User: The target is bacterial 3-dehydroquinate dehydratase: MKKILLLNGPNLNLLGKREPGIYGEQTLRDLETRMKKIGEQNGVEITCFQSNHEGSLIDRLHQANEENYDGIIFNPGAYTHYSYAIRDAIAGISVPVIEVHISNIHARESFRHVSVTAPVTKGQIVGLGLKGYELAFEALLELAKERRSYGEN

The starting minibinder is: SEEEESFRRFRRWVDKIVERAKELVKETLEEQGEGFKFAIVLHSYFNPFATEEQKERIRRGAKPESLIFYFNSKAEIIKEEQ

Folding the sequences together gives this model.
Amino acid sequence: MKKILLLNGPNLNLLGKREPGIYGEQTLRDLETRMKKIGEQNGVEITCFQSNHEGSLIDRLHQANEENYDGIIFNPGAYTHYSYAIRDAIAGISVPVIEVHISNIHARESFRHVSVTAPVTKGQIVGLGLKGYELAFEALLELAKERRSYGEN
Amino acid sequence: SEEEESFRRFRRWVDKIVERAKELVKETLEEQGEGFKFAIVLHSYFNPFATEEQKERIRRGAKPESLIFYFNSKAEIIKEEQ
């Protein structure tokens, strides 16, 4: 496993600037820096992308597939709850996707309880704060180890 | 069977993630104190080791294999679902 995309959807550019009681005080740049360091320590290049635009997220998902990324860690923001376009983009690529949410979306507004994107991912991690991204990375590492143990690439 | 081996691989993968989640919850409590409230929900909607036959059944509407774990703020599993 050599290359992972960290993908963040709408409003994640405001991380650390709004609602610190929900999301903490670390910024998106702090998250990206920490994740790249964790990747480097494991011999993995982590590339980061954030957009508020649905189409840009879709294009980036397609690009990661074309470039043979080994995994995607994705927080789709609010698109989680209603973007069938993003759902179809994830379903249409072979790169494994782990969905992440900083807060426990199941303890918030009722519309947040449904993820239309999670059913086409390998899994969903919610409510662990920023460490959820780290767990997602480790899930992708373990997936790759398990596949190599059975002669899969 | 091939399907049984697929599920054993899926369970092993999820168990490793769950054990790591317990460690990260403990670290978070140490860094931010017991006043920090969170609940972790781990969903695995698709078995990444599913056979082609299993995948085809899911495409036709069968329920995918899943394992869901709910944690409290003390890193204890309070509920486990399939």
């Amino acid at each position: 496993m050599k290359k992972i995309l960290l993908l963040n959807g709408p409003n994640l550019n405001l991380l650390g600037k709004r609602e610190p009681g929900i999301y903490g005080e670390q910024t998106l740049r702090d998250l990206e820096t920490r994740m790249k360091k964790i990747g480097e320590q494991n011999g993995v290049e982590i590339t980061c992308f954030q957009s508020n635009h649905e189409g840009s997220l879709i294009d980036r998902l397609h690009q990661a597939n074309e470039e043979n990324y080994d995994g995607i860690i994705f927080n789709p923001g609010a698109y989680t709850h209603y973007s069938y376009a993003i759902r179809d983009a994830i379903a249409g690529i072979s790169v494994p996707v782990i969905e992440v949410h900083i807060s426990n979306i199941h303890a918030r507004e009722s519309f947040r309880h449904v993820s239309v994107t999670a059913p086409v991912t390998k899994g969903q991690i919610v409510g662990l704060g920023l460490k959820g991204y780290e767990l997602a990375f480790e899930a992708l590492l373990e997936l790759a180890k398990e596949r190599r143990s059975y002669g899969e690439n | 069977s091939e399907e049984e081996e697929s599920f054993r691989r899926f369970r092993r993968w999820v168990d490793k993630i769950v054990e790591r989640a317990k460690e990260l919850v403990k670290e978070t409590l140490e860094e931010q104190g017991e006043g920090f409230k969170f609940a972790i929900v781990l969903h695995s909607y698709f078995n990444p080791f599913a056979t082609e036959e299993q995948k085809e059944r899911i495409r036709r509407g069968a329920k995918p294999e899943s394992l869901i774990f709910y944690f409290n703020s003390k890193a204890e599993i309070i509920k486990e679902e399939q």

All structures and binding effects here are computed predictions, not measurements.

Which direction does the affinity for the target move with the swaps S44T and F46H?

Advisor: Upward, in the prediction, so this becomes the reference. Both sit on the binder's strand. T44 gives up serine's hydrogen bond to the backbone of target K122, but neighbouring Y45 now pairs its backbone with that residue. Where F46 rested against target P119, H46 hydrogen-bonds to its backbone and touches V120. A polar ring may suit this exposed backbone, though neither swap can be credited alone.

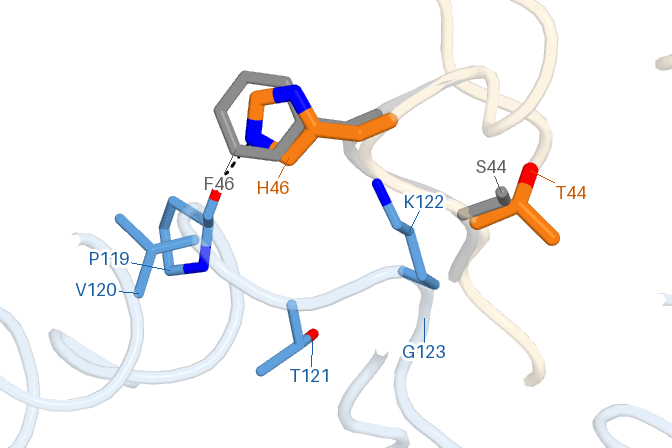
F46H and S44T beside target P119, V120 and K122, with old side chains gray, new ones orange and target residues blue. Throughout, dashed lines are the polar contacts of just the one model drawn; the description keeps to bonds found in a majority of the models.

User: Would R20S with F49Y leave the binder binding any differently from the reference?

Advisor: Yes, much more weakly by prediction, so the reference stays. R20, on the binder's helix, lies against target L135 and forms a salt bridge with E138, while serine hardly reaches either. In the loop after the strand, Y49 keeps phenylalanine's contacts with target L143 and E146. Losing arginine's reach and charge is the more visible cost.

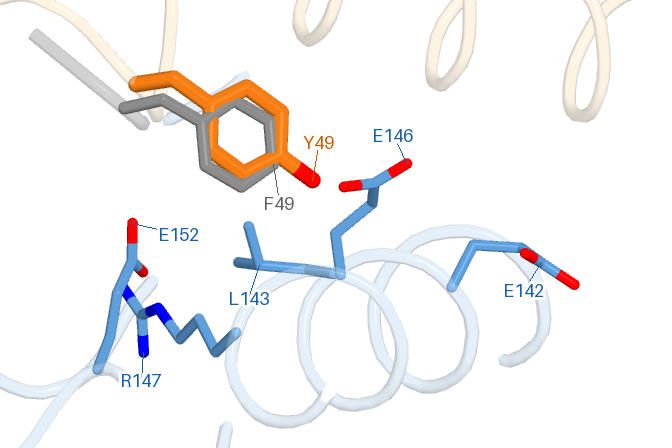
F49Y near target L143, E146 and R147.

User: Does W13R make this binder stickier to the target?

Advisor: No, it is predicted to be far less sticky and is dropped. W13, on the helix, nestles among target A139, E142 and L143 and hydrogen-bonds to the backbone of A139. With arginine, the binder cannot be placed reliably, so there are no new contacts to describe. A flexible, charged chain is probably a poor substitute for a broad ring in this partly hydrophobic site.

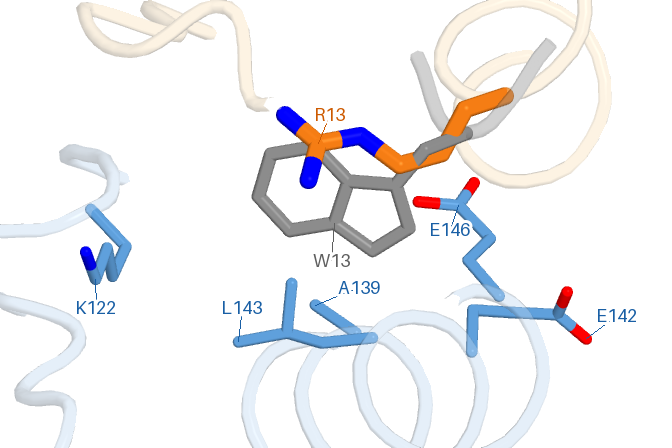
W13R with target A139, E142 and L143.

User: Which way does affinity move with E5V and L24N?

Advisor: Downward, as modelled, and neither is kept. Near the start of the helix, E5 hydrogen-bonds to target Y150, which valine only grazes. Farther along, L24 covers target L128, K131 and L135, whereas asparagine retains just K131. A short polar side chain plausibly leaves those leucines poorly covered, although the pair does not separate the effects.

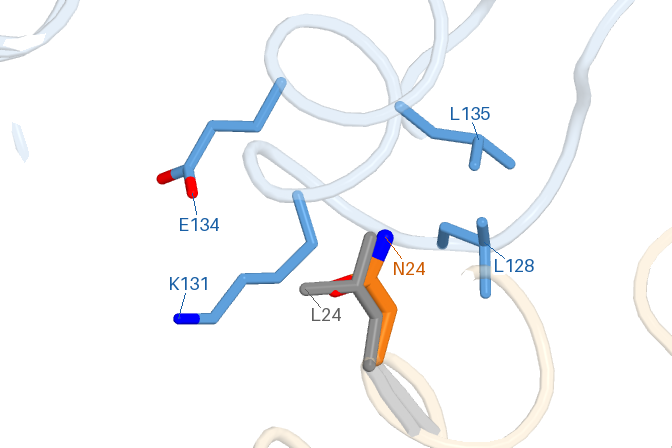
L24N with target L128, K131 and L135.

User: Would H46E and F49R change how the binder binds?

Advisor: Yes, it is expected to bind more weakly, so the reference holds. E46 trades histidine's contacts with target P119 and V120 for a salt bridge to R147. R49 loses the hold that phenylalanine has on target L143 and E146. The binder also settles differently, and its E5, R9 and E31 lose polar links. The new salt bridge apparently cannot repay all that.

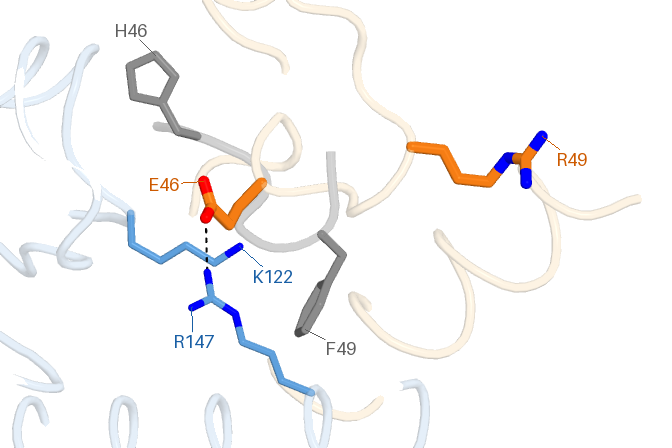
H46E and F49R near target K122 and R147, with the old binder overlaid on the new pose.

User: Do V25I and G35E make it stickier?

Advisor: Yes, stickier in the prediction, and both enter the reference. On the helix, V25 only brushes target L128, while the larger isoleucine rests against it, a natural hydrophobic match. Loop position 35 has no lasting contact with the target as either glycine or glutamate. I25 offers the more direct explanation, but E35 could contribute indirectly.

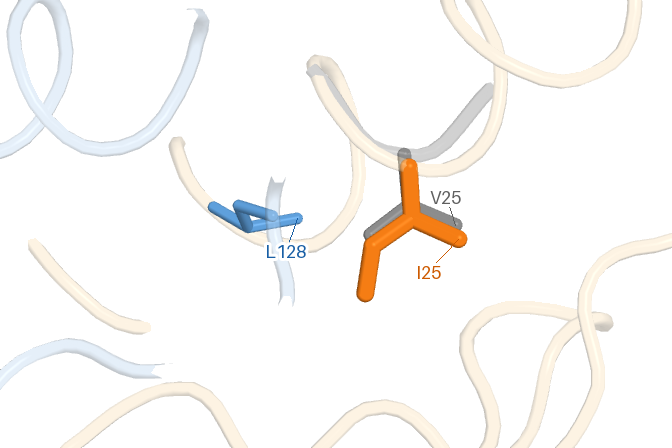
V25I beside target L128.

User: Where does affinity go with L42K?

Advisor: Sharply upward, by prediction, making this the reference. L42, on the strand, scarcely meets target Q124 and I125, whereas lysine lies against H106. Binder I40 gains a backbone hydrogen bond to target N104, and V41 meets N104 and G127. Meanwhile, binder Y45 leaves target A118 and P119, and H46 loses its bond to P119. The gain may come from the strand reseating, more than from the charge itself.

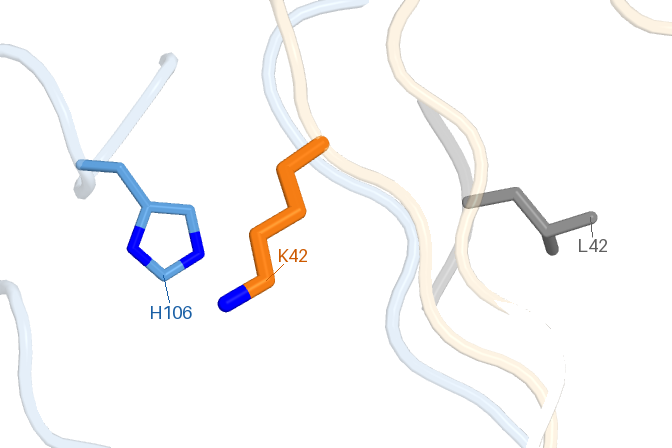
L42K beside target H106, with the old binder overlaid on the new pose.

User: Would R20N bind any differently from the reference?

Advisor: Yes, more weakly in the model, so R20 stays. Asparagine still touches target E138 but loses the salt bridge and the contact with L135. Binder K16 also loses its salt bridge to target E142. Together with the serine round, this suggests that position 20 benefits from a long, positive side chain on this acidic face.

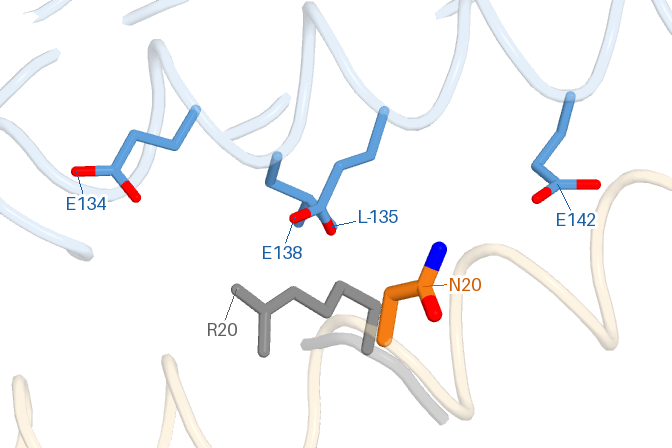
R20N with target L135, E138 and E142.

User: Do R9Q and W13M make the binder stickier?

Advisor: No, less sticky as computed, and both are set aside. Q9, on the helix, still touches target E146 and Y150, but a hydrogen bond to the backbone of E146 replaces arginine's salt bridges to E146 and E152. M13 reaches target E142, L143 and E146, yet loses tryptophan's contacts with I98, K122 and A139, hydrogen bond included. Either the lost charge or the lost ring could be responsible.

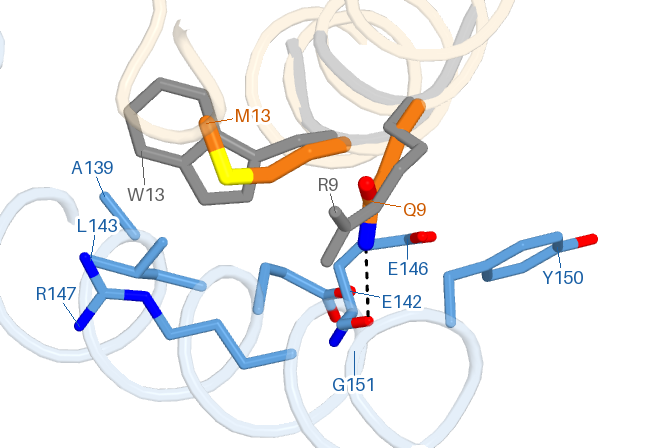
W13M and R9Q with target A139, L143, E146 and Y150.

User: In which direction do E31Q and F38V move affinity?

Advisor: Downward, in the prediction, leaving the reference unchanged. Late in the helix, E31 forms a salt bridge with target K131, which glutamine reduces to a hydrogen bond. In the following loop, F38 just skims target G127 and valine makes no stable contact. Binder V41 also slips off target N104 and G127, so weaker charge pairing and a looser strand may both matter.

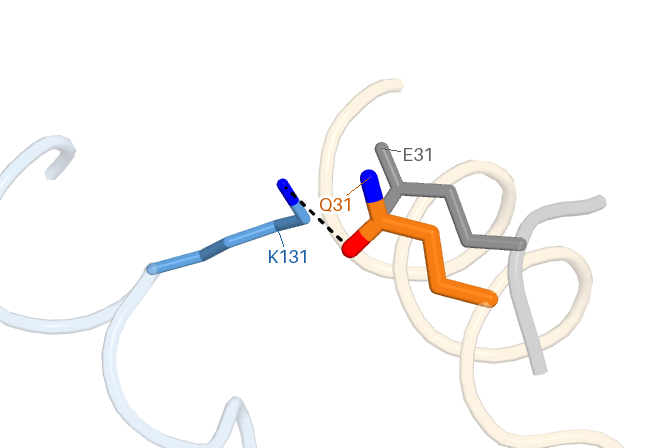
E31Q beside target K131.

User: Would T44Q make any difference to binding?

Advisor: No, essentially none is predicted, and T44 remains. Both residues pair their backbone with target Q124. Glutamine adds a further hydrogen bond and rests against Q124, with no evident benefit. This strand position probably works mainly through its backbone.

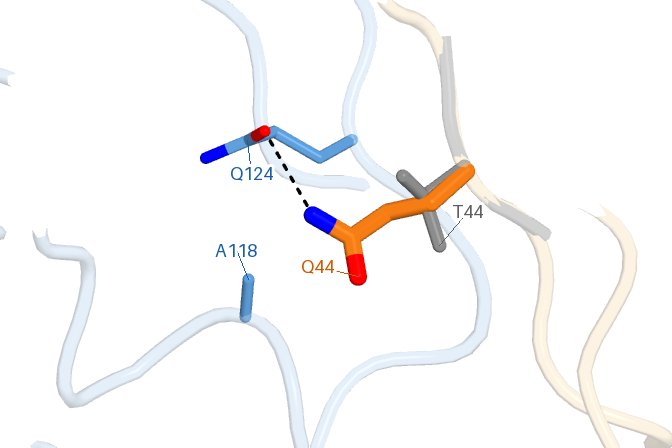
T44Q near target A118 and Q124.

User: Is the binder stickier with E27F and F49Y?

Advisor: No, it is modelled as less sticky, so neither carries forward. E27, on the helix, has a salt bridge to target K131, and phenylalanine finds no lasting contact in its place. Y49 again keeps target L143 and E146, but binder P48 loses its backbone hydrogen bond to target R147, and R9 no longer lies against E146. The missing salt bridge is a likely cost, though the tyrosine may share the blame.

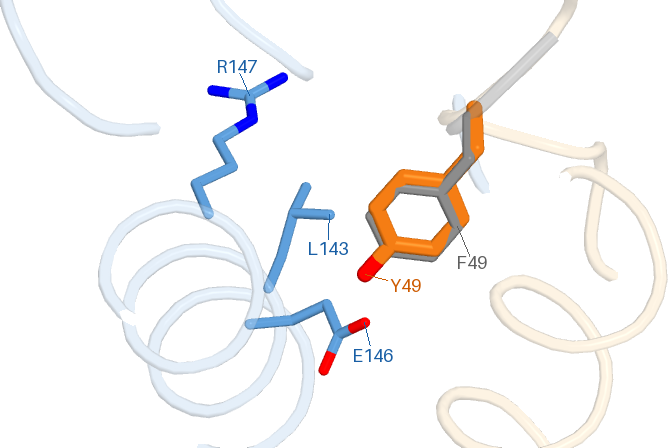
F49Y with target L143, E146 and R147.

User: Which way does affinity go with E27G and E31M?

Advisor: Downward, as computed, and the reference stands. Both glutamates pair with target K131 from successive helical turns, and neither glycine nor methionine keeps hold of the target. Glycine may also destabilize the helix. This fits the earlier rounds in suggesting that K131 is best met by negative charge.

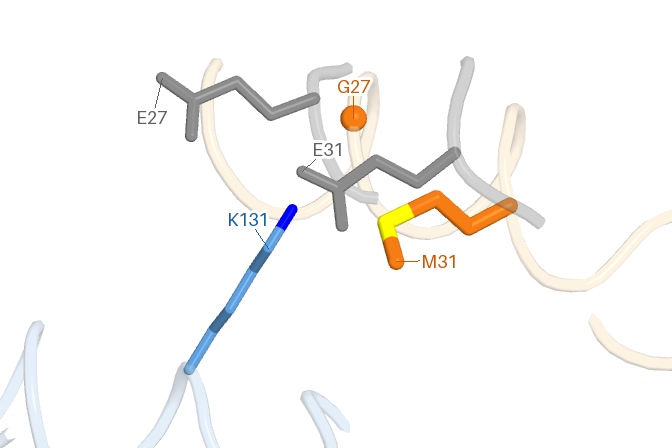
E27G and E31M near target K131.

User: Would E5D leave the binder binding any differently?

Advisor: No, about the same by prediction, so E5 is retained. The shorter aspartate loses both the hydrogen bond and the close contact with target Y150. That link therefore seems dispensable, which points toward L24N as the costlier swap in the earlier pairing with E5V.

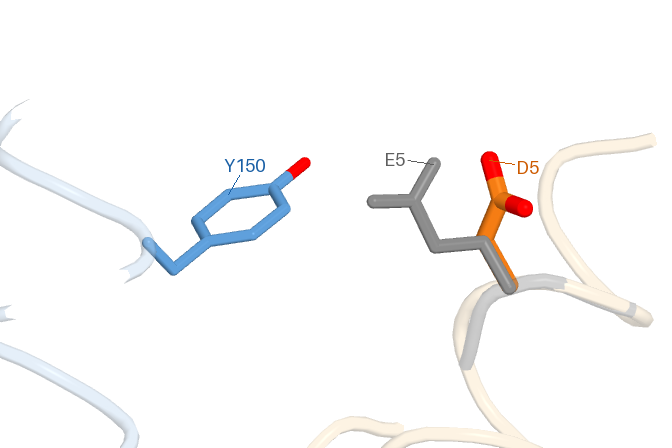
E5D near target Y150.

User: Do T28W and K42E make it stickier?

Advisor: No, the prediction is about equally sticky, and the reference is kept. On the helix, T28 touches target K131, while tryptophan spreads over G127, L128 and G129 as well. E42 lies against target H106 just as lysine does. Position 42 may not need a positive charge, or a gain from one swap may hide a loss from the other.

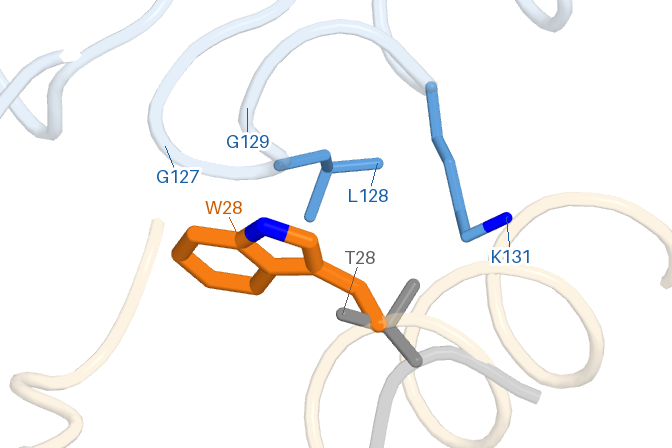
T28W with target G127, L128, G129 and K131.

User: What direction does affinity take with E5F and P48R?

Advisor: Steeply downward, in the model, so both are discarded. F5 stays against target Y150 without the hydrogen bond. In the loop, P48 sits against target K122 and L143, and its backbone hydrogen-bonds to R147. Arginine keeps only K122 and brings its positive charge close to R147. The binder moves, losing the links from R9 to target E152 and from I40 to N104. Since position 5 tolerates aspartate, repulsion and the loss of proline's rigidity are the likelier causes.

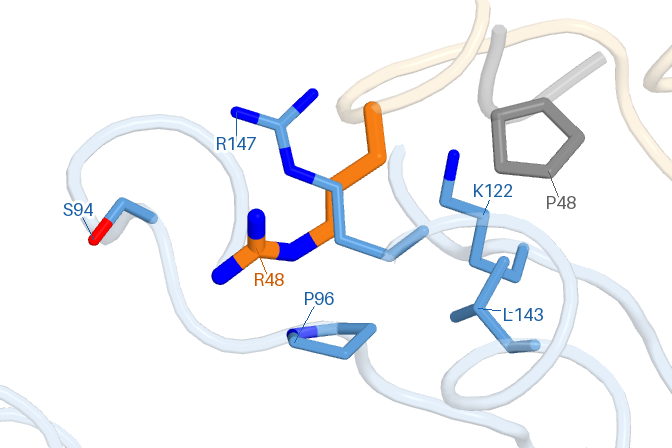
P48R with target K122, L143 and R147.

User: Would Y45I and F49I bind any differently from the reference?

Advisor: Yes, far more weakly by prediction, so these are not adopted. Y45, on the strand, rests against target I125, while isoleucine only glances off K122 and G123. I49 keeps target E146 but loses L143. Binder H43 also lets go of target V126, and V41 of N104. The branched side chains seem unable to fill the space of the rings, though their separate costs are unknown.

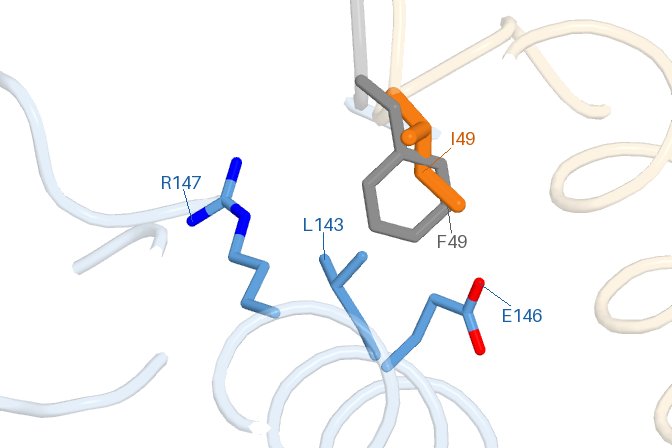
F49I with target L143, E146 and R147.

User: Which design comes out best overall?

Advisor: The one carrying V25I, G35E, L42K, S44T and F46H, which is predicted to bind far more strongly than the start: SEEEESFRRFRRWVDKIVERAKELIKETLEEQGEEFKFAIVKHTYHNPFATEEQKERIRRGAKPESLIFYFNSKAEIIKEEQ

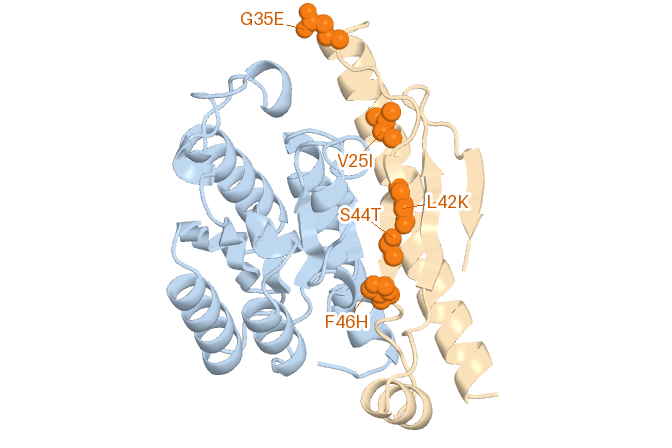
The final complex, with the target pale blue, the binder pale orange and side chains that differ from the start as orange spheres.

User: What does this target want from a binder?

Advisor: The predictions favor a helix that combines hydrophobic cover with matching charges. Binder W13 supplies a broad ring by target A139 and L143, while I17, L24 and I25 cover the patch around L135 and L128. Long positive side chains at binder positions 9, 12, 16 and 20 meet the target's glutamates, and acidic ones at 27 and 31 meet its K131. W13 and R20 have the clearest support, since each suffers when swapped alone.

They also favor a strand that hydrogen-bonds along target K122 to V126, with a long polar residue such as lysine at binder position 42 reaching target H106. Y45 against target I125 and H46 near P119 belong to the preferred set, as do P48 and F49 against L143, though their evidence comes from paired swaps. Binder positions 5 and 44 look more forgiving.

The predictions argue against losing the ring at 13, shortening 20 or neutralizing the partners of target K131. With less certainty, they discourage a short polar residue at 24, non-aromatic residues at 45 and 49, and positive charge at 48 beside target R147. Extra contacts alone do not guarantee a predicted gain.